The target was the VRR-NUC domain-containing protein.

Target sequence: MRHLEDNLQKSIIKYWDLKYPKWKKRLACVPNGGKRNAIEAAKFKQMGVRAGFPDLILLIPNKFYPFCGIELKIKTGRQSEHQKEYQKEFESIGAKYVVVRSLDEFIKVVNDYLKYV

Starting binder: NFYSALFDLFEKYIEDDEQAQKFAITFIIFVFEFAKGNKDKLKKLAKKLKKLTKDPKLKKFIDELAKDLIEALEKGGGPKDLKKAIEKALNR

This is the structural model for those sequences.
Amino acid sequence: MRHLEDNLQKSIIKYWDLKYPKWKKRLACVPNGGKRNAIEAAKFKQMGVRAGFPDLILLIPNKFYPFCGIELKIKTGRQSEHQKEYQKEFESIGAKYVVVRSLDEFIKVVNDYLKYV
Amino acid sequence: NFYSALFDLFEKYIEDDEQAQKFAITFIIFVFEFAKGNKDKLKKLAKKLKKLTKDPKLKKFIDELAKDLIEALEKGGGPKDLKKAIEKALNR
């Protein structure tokens, strides 16, 4: 499960960096407390990032949304209650929140989102 | 859109890519806590945001924004005051 989600995230970042190099910094990766990211996850927790924060944040506003949170799920994986709480927080300030299950889904979501930049 | 100017500002004044992303994420949480009316958490997050940058212009931006947002909450304001406060702080 986590290994497959990590591979999806790596594919998304590779695609993003190749397609939109001038916006490399605008797709932010949020550490989730895995072994390799424990130090960074602790720093994010100290800044107020709690469990359930989206895996990726698209820091590009468009006509409708100030930014977009992107939660990665493999197969039939579901949002946790904490992830649903964060979705409500994003949406409460008018930000977009999406669940993405494949690179193809990411590409479609981003293409649609960027039409309105 | 004031978010576009805001993220451009973060990118311009924070040279480290990861630090700029941490700053932007922490700022998003700052916005969430403002929307929830959490003045104490706004004060704490403003201090954390200032630690993520060495740039005095960005530190001043954070101080002015936090002051204005806290004052807005004390006067019964809410999410509508966010745009006004950010635009004012960007123009200082």

Every structure and every effect on binding described here was predicted by computer, and none was measured.

## Variant 1: positions 15 and 20

The E15->P and A20->F variant looked like a far better binder than the starting design in the prediction. In the binder's second helix, A20 had made no lasting contact, whereas F20 lay against target K25 and R26. An aromatic ring can cover the hydrocarbon stems of such basic residues, which may explain the gain. Loop position 15 only grazed target K25 before and after, though proline could have stiffened the loop. This became the working design.

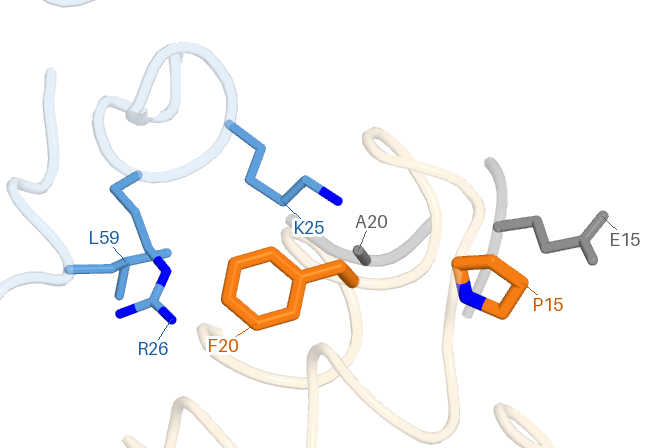
A20->F and E15->P near target K25, R26 and L59, with old side chains gray, new ones orange and target residues blue. The close-ups each come from a single predicted structure, whose polar contacts are dashed; some don't hold up in repeat predictions, and the text doesn't count them.

## Variant 2: positions 7, 11 and 36

F7->H, E11->V and K36->I raised a flag for a possible loss of predicted affinity. In the first helix, F7 had rested on target L59, P61 and F67, but the more polar histidine kept only P61. V11 gave up salt bridges to target K25 and R26, and I36 gave up one to target E89. Any of these losses could have mattered, and the edits were dropped.

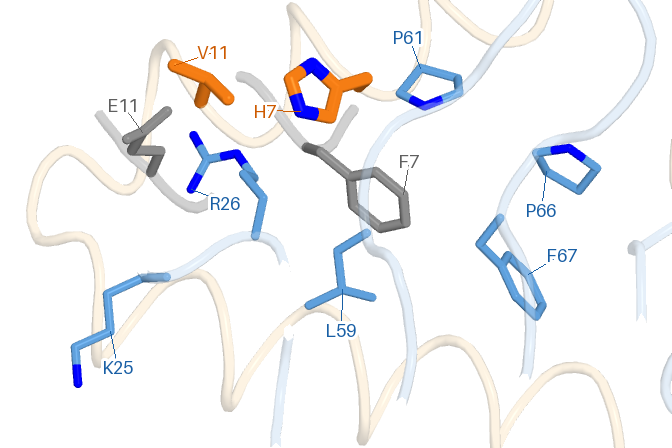
F7->H and E11->V beside target K25, R26, L59, P61 and F67.

## Variant 3: positions 18 and 25

With E18->K and I25->T, the modelled complex held together about as before. K18 removed a like-charge pairing with target E40 but found no partner. T25, branched like isoleucine, still met target F44 and F53 and traded M47 for I57. A smaller, more polar residue seemed tolerable here, but the working design stayed unchanged.

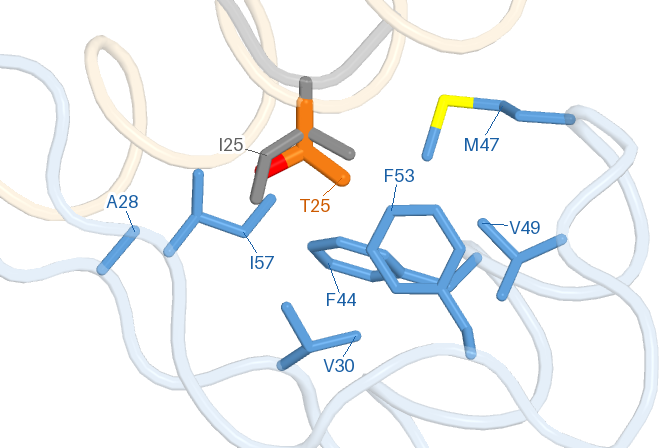
I25->T among target F44, M47, F53 and I57.

## Variant 4: positions 3, 11 and 45

Given Y3->F, E11->Q and L45->V, the complex was expected to be about as stable as the working design's. F3 added target F67 to its contacts with P61 and P66. Q11 replaced its salt bridges with a hydrogen bond to target R26 while still leaning on K25, suggesting the charge was dispensable. Position 45, in the third helix, had hardly reached the target anyway. None was kept.

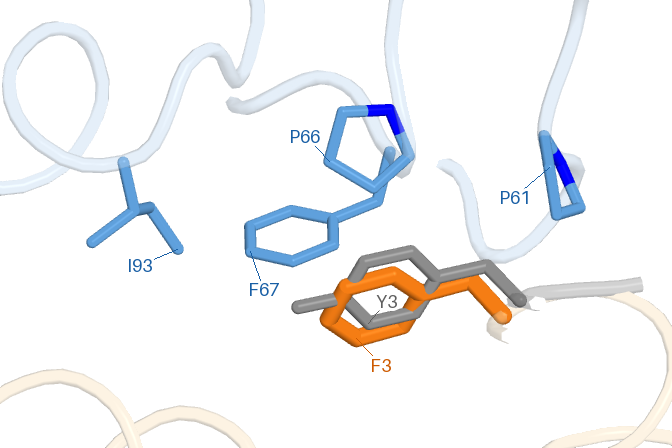
Y3->F next to target P61, P66 and F67.

## Variant 5: positions 7 and 18

F7->D and E18->L probably left the binder holding the target less tightly, according to the prediction. D7 formed a salt bridge with target R26, but binder D8 lost its own, and position 7 no longer reached target L59 or F67. L18 made no stable contact. Putting a charge on that hydrophobic patch was the likelier cost, and the variant was set aside.

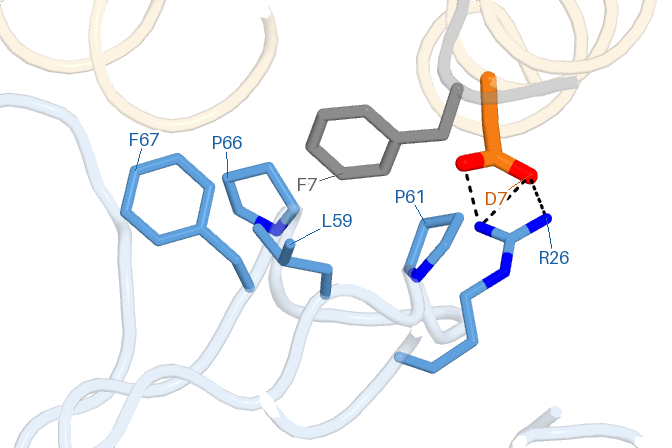
F7->D with target R26, L59, P61 and F67.

## Variant 6: positions 3, 29 and 48

For Y3->W, I29->E and K48->N, the predicted binding outlook was likely positive. The larger W3 reached target F67 as well as P61 and P66. I29 had touched target G48 and V49; E29 lay along V49, F53 and Y86, formed a salt bridge with R50 and hydrogen-bonded to Y86. Glutamate seemed to suit this partly polar site despite nearby target E89. At position 48, the hydrogen bond moved from the backbone of target Q46 to that of M47. All three edits entered the working design, their separate shares unknown.

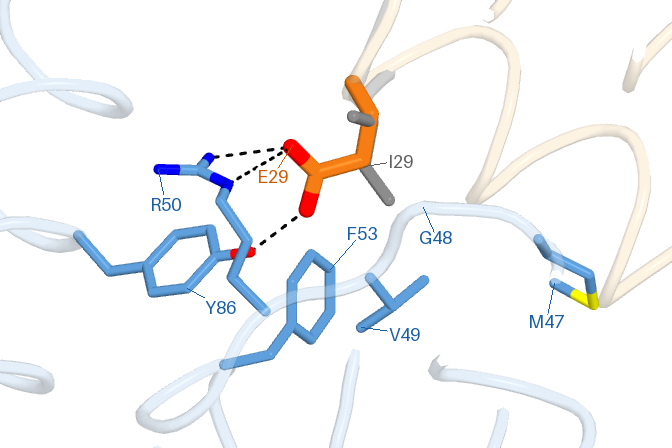
I29->E facing target V49, R50, F53 and Y86.

## Variant 7: positions 20, 29 and 48

The F20->A, E29->I and N48->K variant looked like a worse binder than the working design when modelled. These reversions uncovered target K25 and R26 at position 20, removed the polar links to target R50 and Y86, and returned the hydrogen bond to target Q46. Binder P15 and W3 were evidently not enough to preserve the gains. The reversions were discarded.

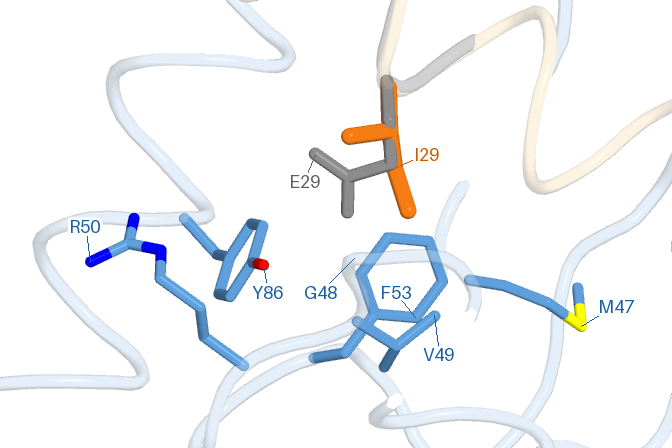
E29->I near target G48, V49, R50, F53 and Y86.

## Variant 8: positions 7, 22 and 45

F7->L, K22->P and L45->I were flagged for a possible drop in computed affinity. Leucine kept target L59 and P61 but fell short of F67. P22 stayed against target F44 and M47 but lost the salt bridge to E40, and proline can strain a helix. I45 remained peripheral. Either of the first two edits could have been responsible, and nothing was carried forward.

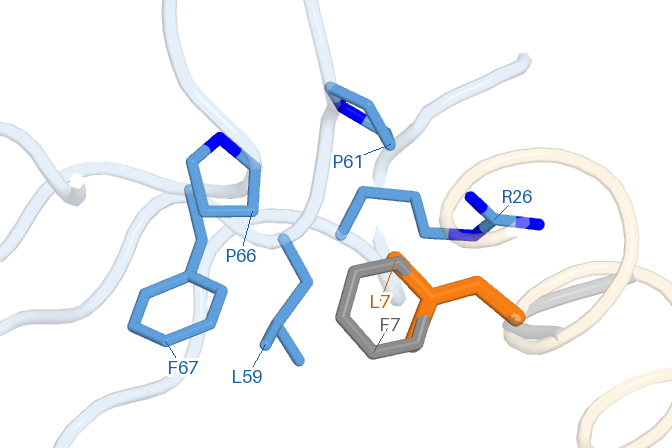
F7->L beside target L59, P61 and F67.

## Variant 9: positions 11 and 22

After E11->Q and K22->I, the predicted complex was about as strong as before. Q11 again hydrogen-bonded to target R26. I22 lost the salt bridge to target E40 but nestled against K43, F44 and M47. That bridge therefore seemed optional, at least with a hydrophobic replacement. The working design stood.

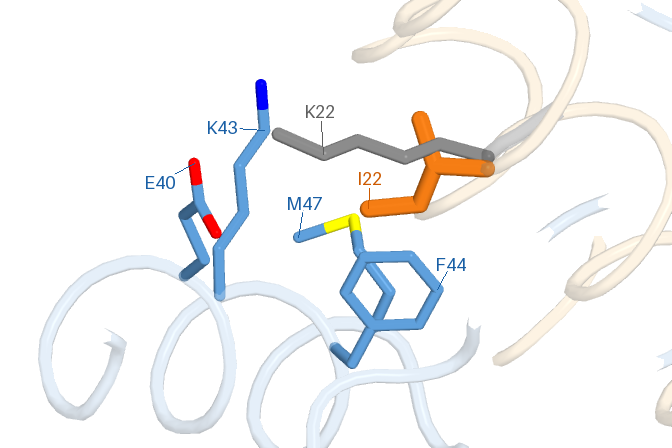
K22->I among target E40, K43, F44 and M47.

## Variant 10: positions 25 and 32

Once the binder acquired I25->V and F32->Y, the complex was expected to be less stable. V25 kept target F53 and exchanged I57 for F44 and V49. F32 had sat among target Y86, E89, F90 and I93, but Y32 retained only E89, and binder K36 lost its salt bridge to that residue. The added hydroxyl probably fitted poorly in this largely hydrophobic site. Both edits were dropped.

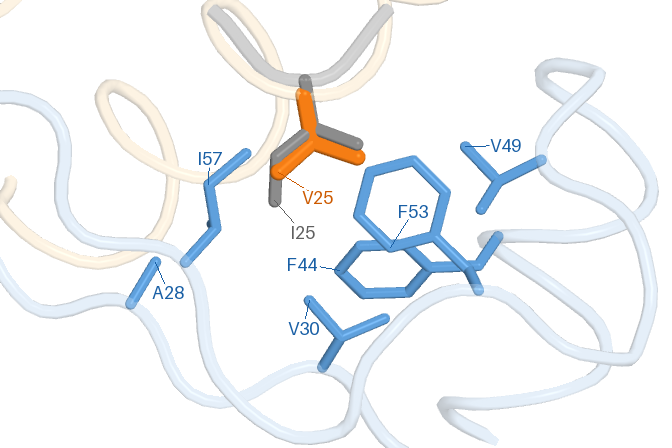
I25->V with target F44, V49, F53 and I57.

## Variant 11: positions 1, 29 and 33

By prediction, N1->D, E29->T and E33->S probably left binding just as tight. Position 1 remained at the fringe, by target P61. T29 lost the links to target R50 and Y86, while S33 removed a like-charge pairing with target E89. Relieving that repulsion may have offset the loss, or E29 mattered less than its contacts suggested. The edits were not adopted.

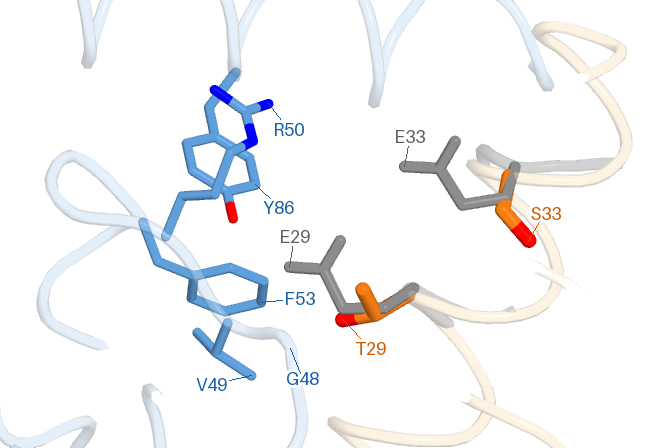
E29->T and E33->S near target V49, R50, F53 and Y86.

## Variant 12: positions 20, 25 and 28

The computed outlook for F20->W, I25->V and I28->W was strongly negative. W20 left target R26, touching K25 and L59 instead. V25 lost target I57 but met V30, F44 and V49. W28 spread from target F67 onto F53, L59 and I93, while binder W3 lost F67. The added contacts did not explain the decline, though two bulky rings may have crowded the interface. The variant was abandoned.

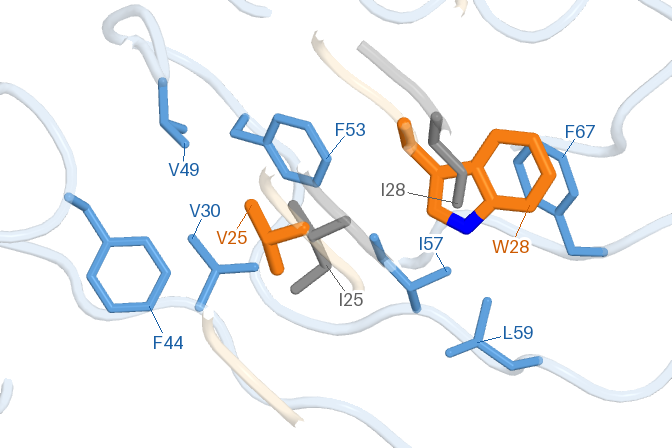
I25->V and I28->W among target F44, V49, F53, L59 and F67.

## Variant 13: positions 26 and 31

The T26->I and V31->L variant looked neither better nor worse than the working design in the model. I26 settled against target M47, and L31 added target F67 to I93. However, binder K22 lost M47 and binder W3 lost F67, so the larger side chains may merely have taken over their neighbors' contacts. Neither was retained.

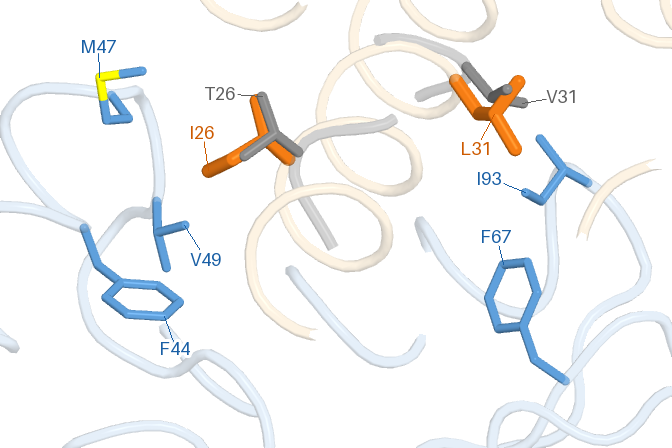
V31->L and T26->I beside target M47, F67 and I93.

## Variant 14: positions 4, 25 and 28

S4->A, I25->F and I28->N drew a flag for a possible large loss of predicted affinity. Position 4 still only brushed target P61. F25 kept target F53 and I57 and extended to F44 and the stretch from A28 to V30. N28 still met target F67, but with a polar amide. An oversized ring or a poorly satisfied amide could have been the cause, and the working design was kept.

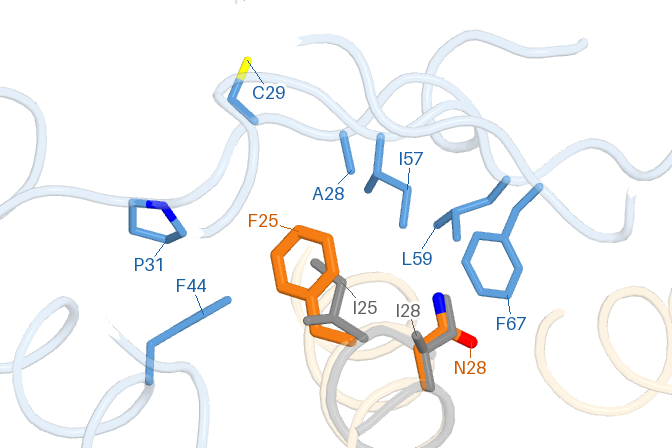
I25->F and I28->N with target A28, C29, F44, I57 and F67.

## Variant 15: positions 20 and 33

With F20->I and E33->Q, the modelled complex weakened. I20 touched target K25 but not R26, and binder E11 and Q21 lost interactions with K25. Q33 shed the like-charge pairing with target E89 and only skimmed R50. Losing the flat ring at position 20 was the more plausible cause, and the edits were left behind.

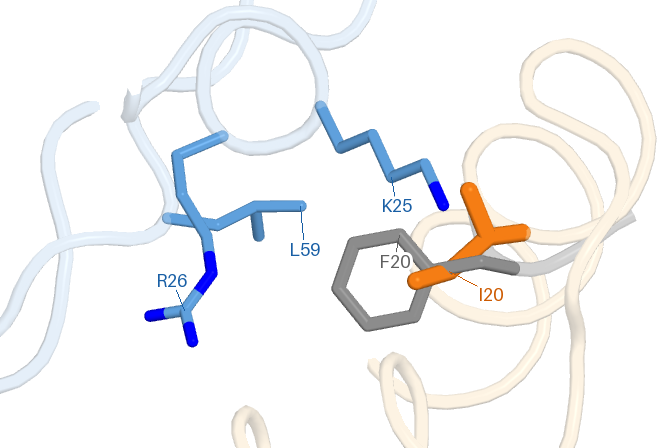
F20->I next to target K25, R26 and L59.

## Variant 16: positions 3, 22 and 33

Assuming W3->V, K22->I and E33->N, the complex was expected to be about as stable as before. V3 kept target P61 and P66 but lost F67. I22 again swapped the salt bridge to target E40 for contact with K43, and N33 had no lasting partner. A large ring at position 3 thus appeared optional in this combination. The working design did not change.

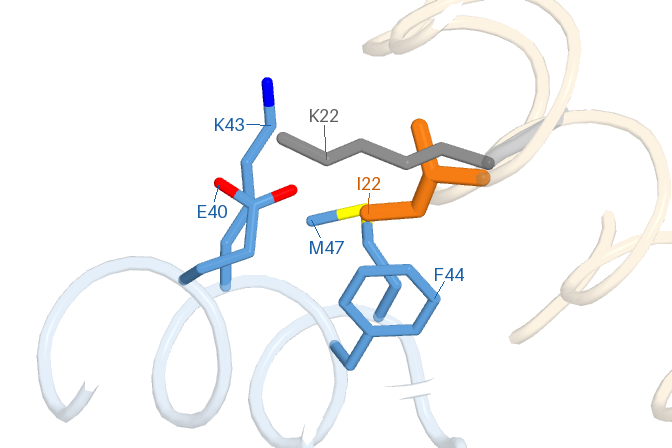
K22->I facing target E40, K43, F44 and M47.

## What the target asked of a binder

The best design was variant 6, carrying Y3->W, E15->P, A20->F, I29->E and K48->N. It had a confidently modelled interface and was predicted to bind far better than the start.

Final binder: NFWSALFDLFEKYIPDDEQFQKFAITFIEFVFEFAKGNKDKLKKLAKNLKKLTKDPKLKKFIDELAKDLIEALEKGGGPKDLKKAIEKALNR

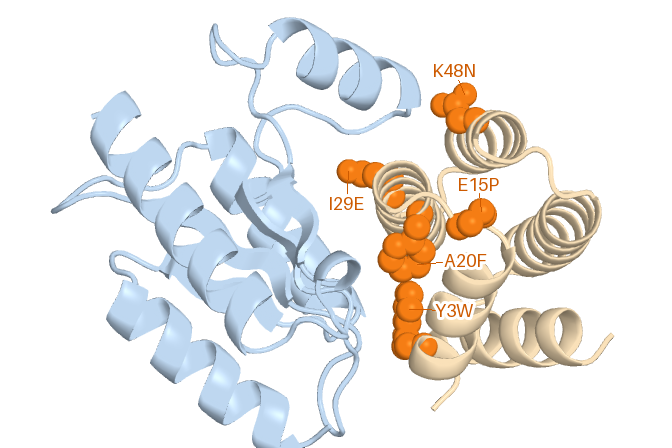
The final complex, with the target pale blue, the binder pale orange and side chains that differ from the start as orange spheres.

The predictions favored three binder phenylalanines: F7 on target L59, P61 and F67, F20 across target K25 and R26, and F32 among target Y86, F90 and I93. Every variant replacing one fared worse, though always alongside other edits. They also favored moderate bulk in the second helix, with isoleucine or threonine at 25 and isoleucine at 28.

Around this core, the modelled interface accommodated a polar hydrogen-bonding residue at 11, glutamate at 29 facing target R50 and Y86, and asparagine at 48 by the target M47 backbone. Binder positions 3, 11, 22, 29 and 33 tolerated some substitution, and several salt bridges seemed replaceable.

The predictions argued against smaller or polar residues at 7, tyrosine at 32, proline at 22, large rings at 25 or 28, and an amide at 28. Extra contacts alone did not improve predicted binding.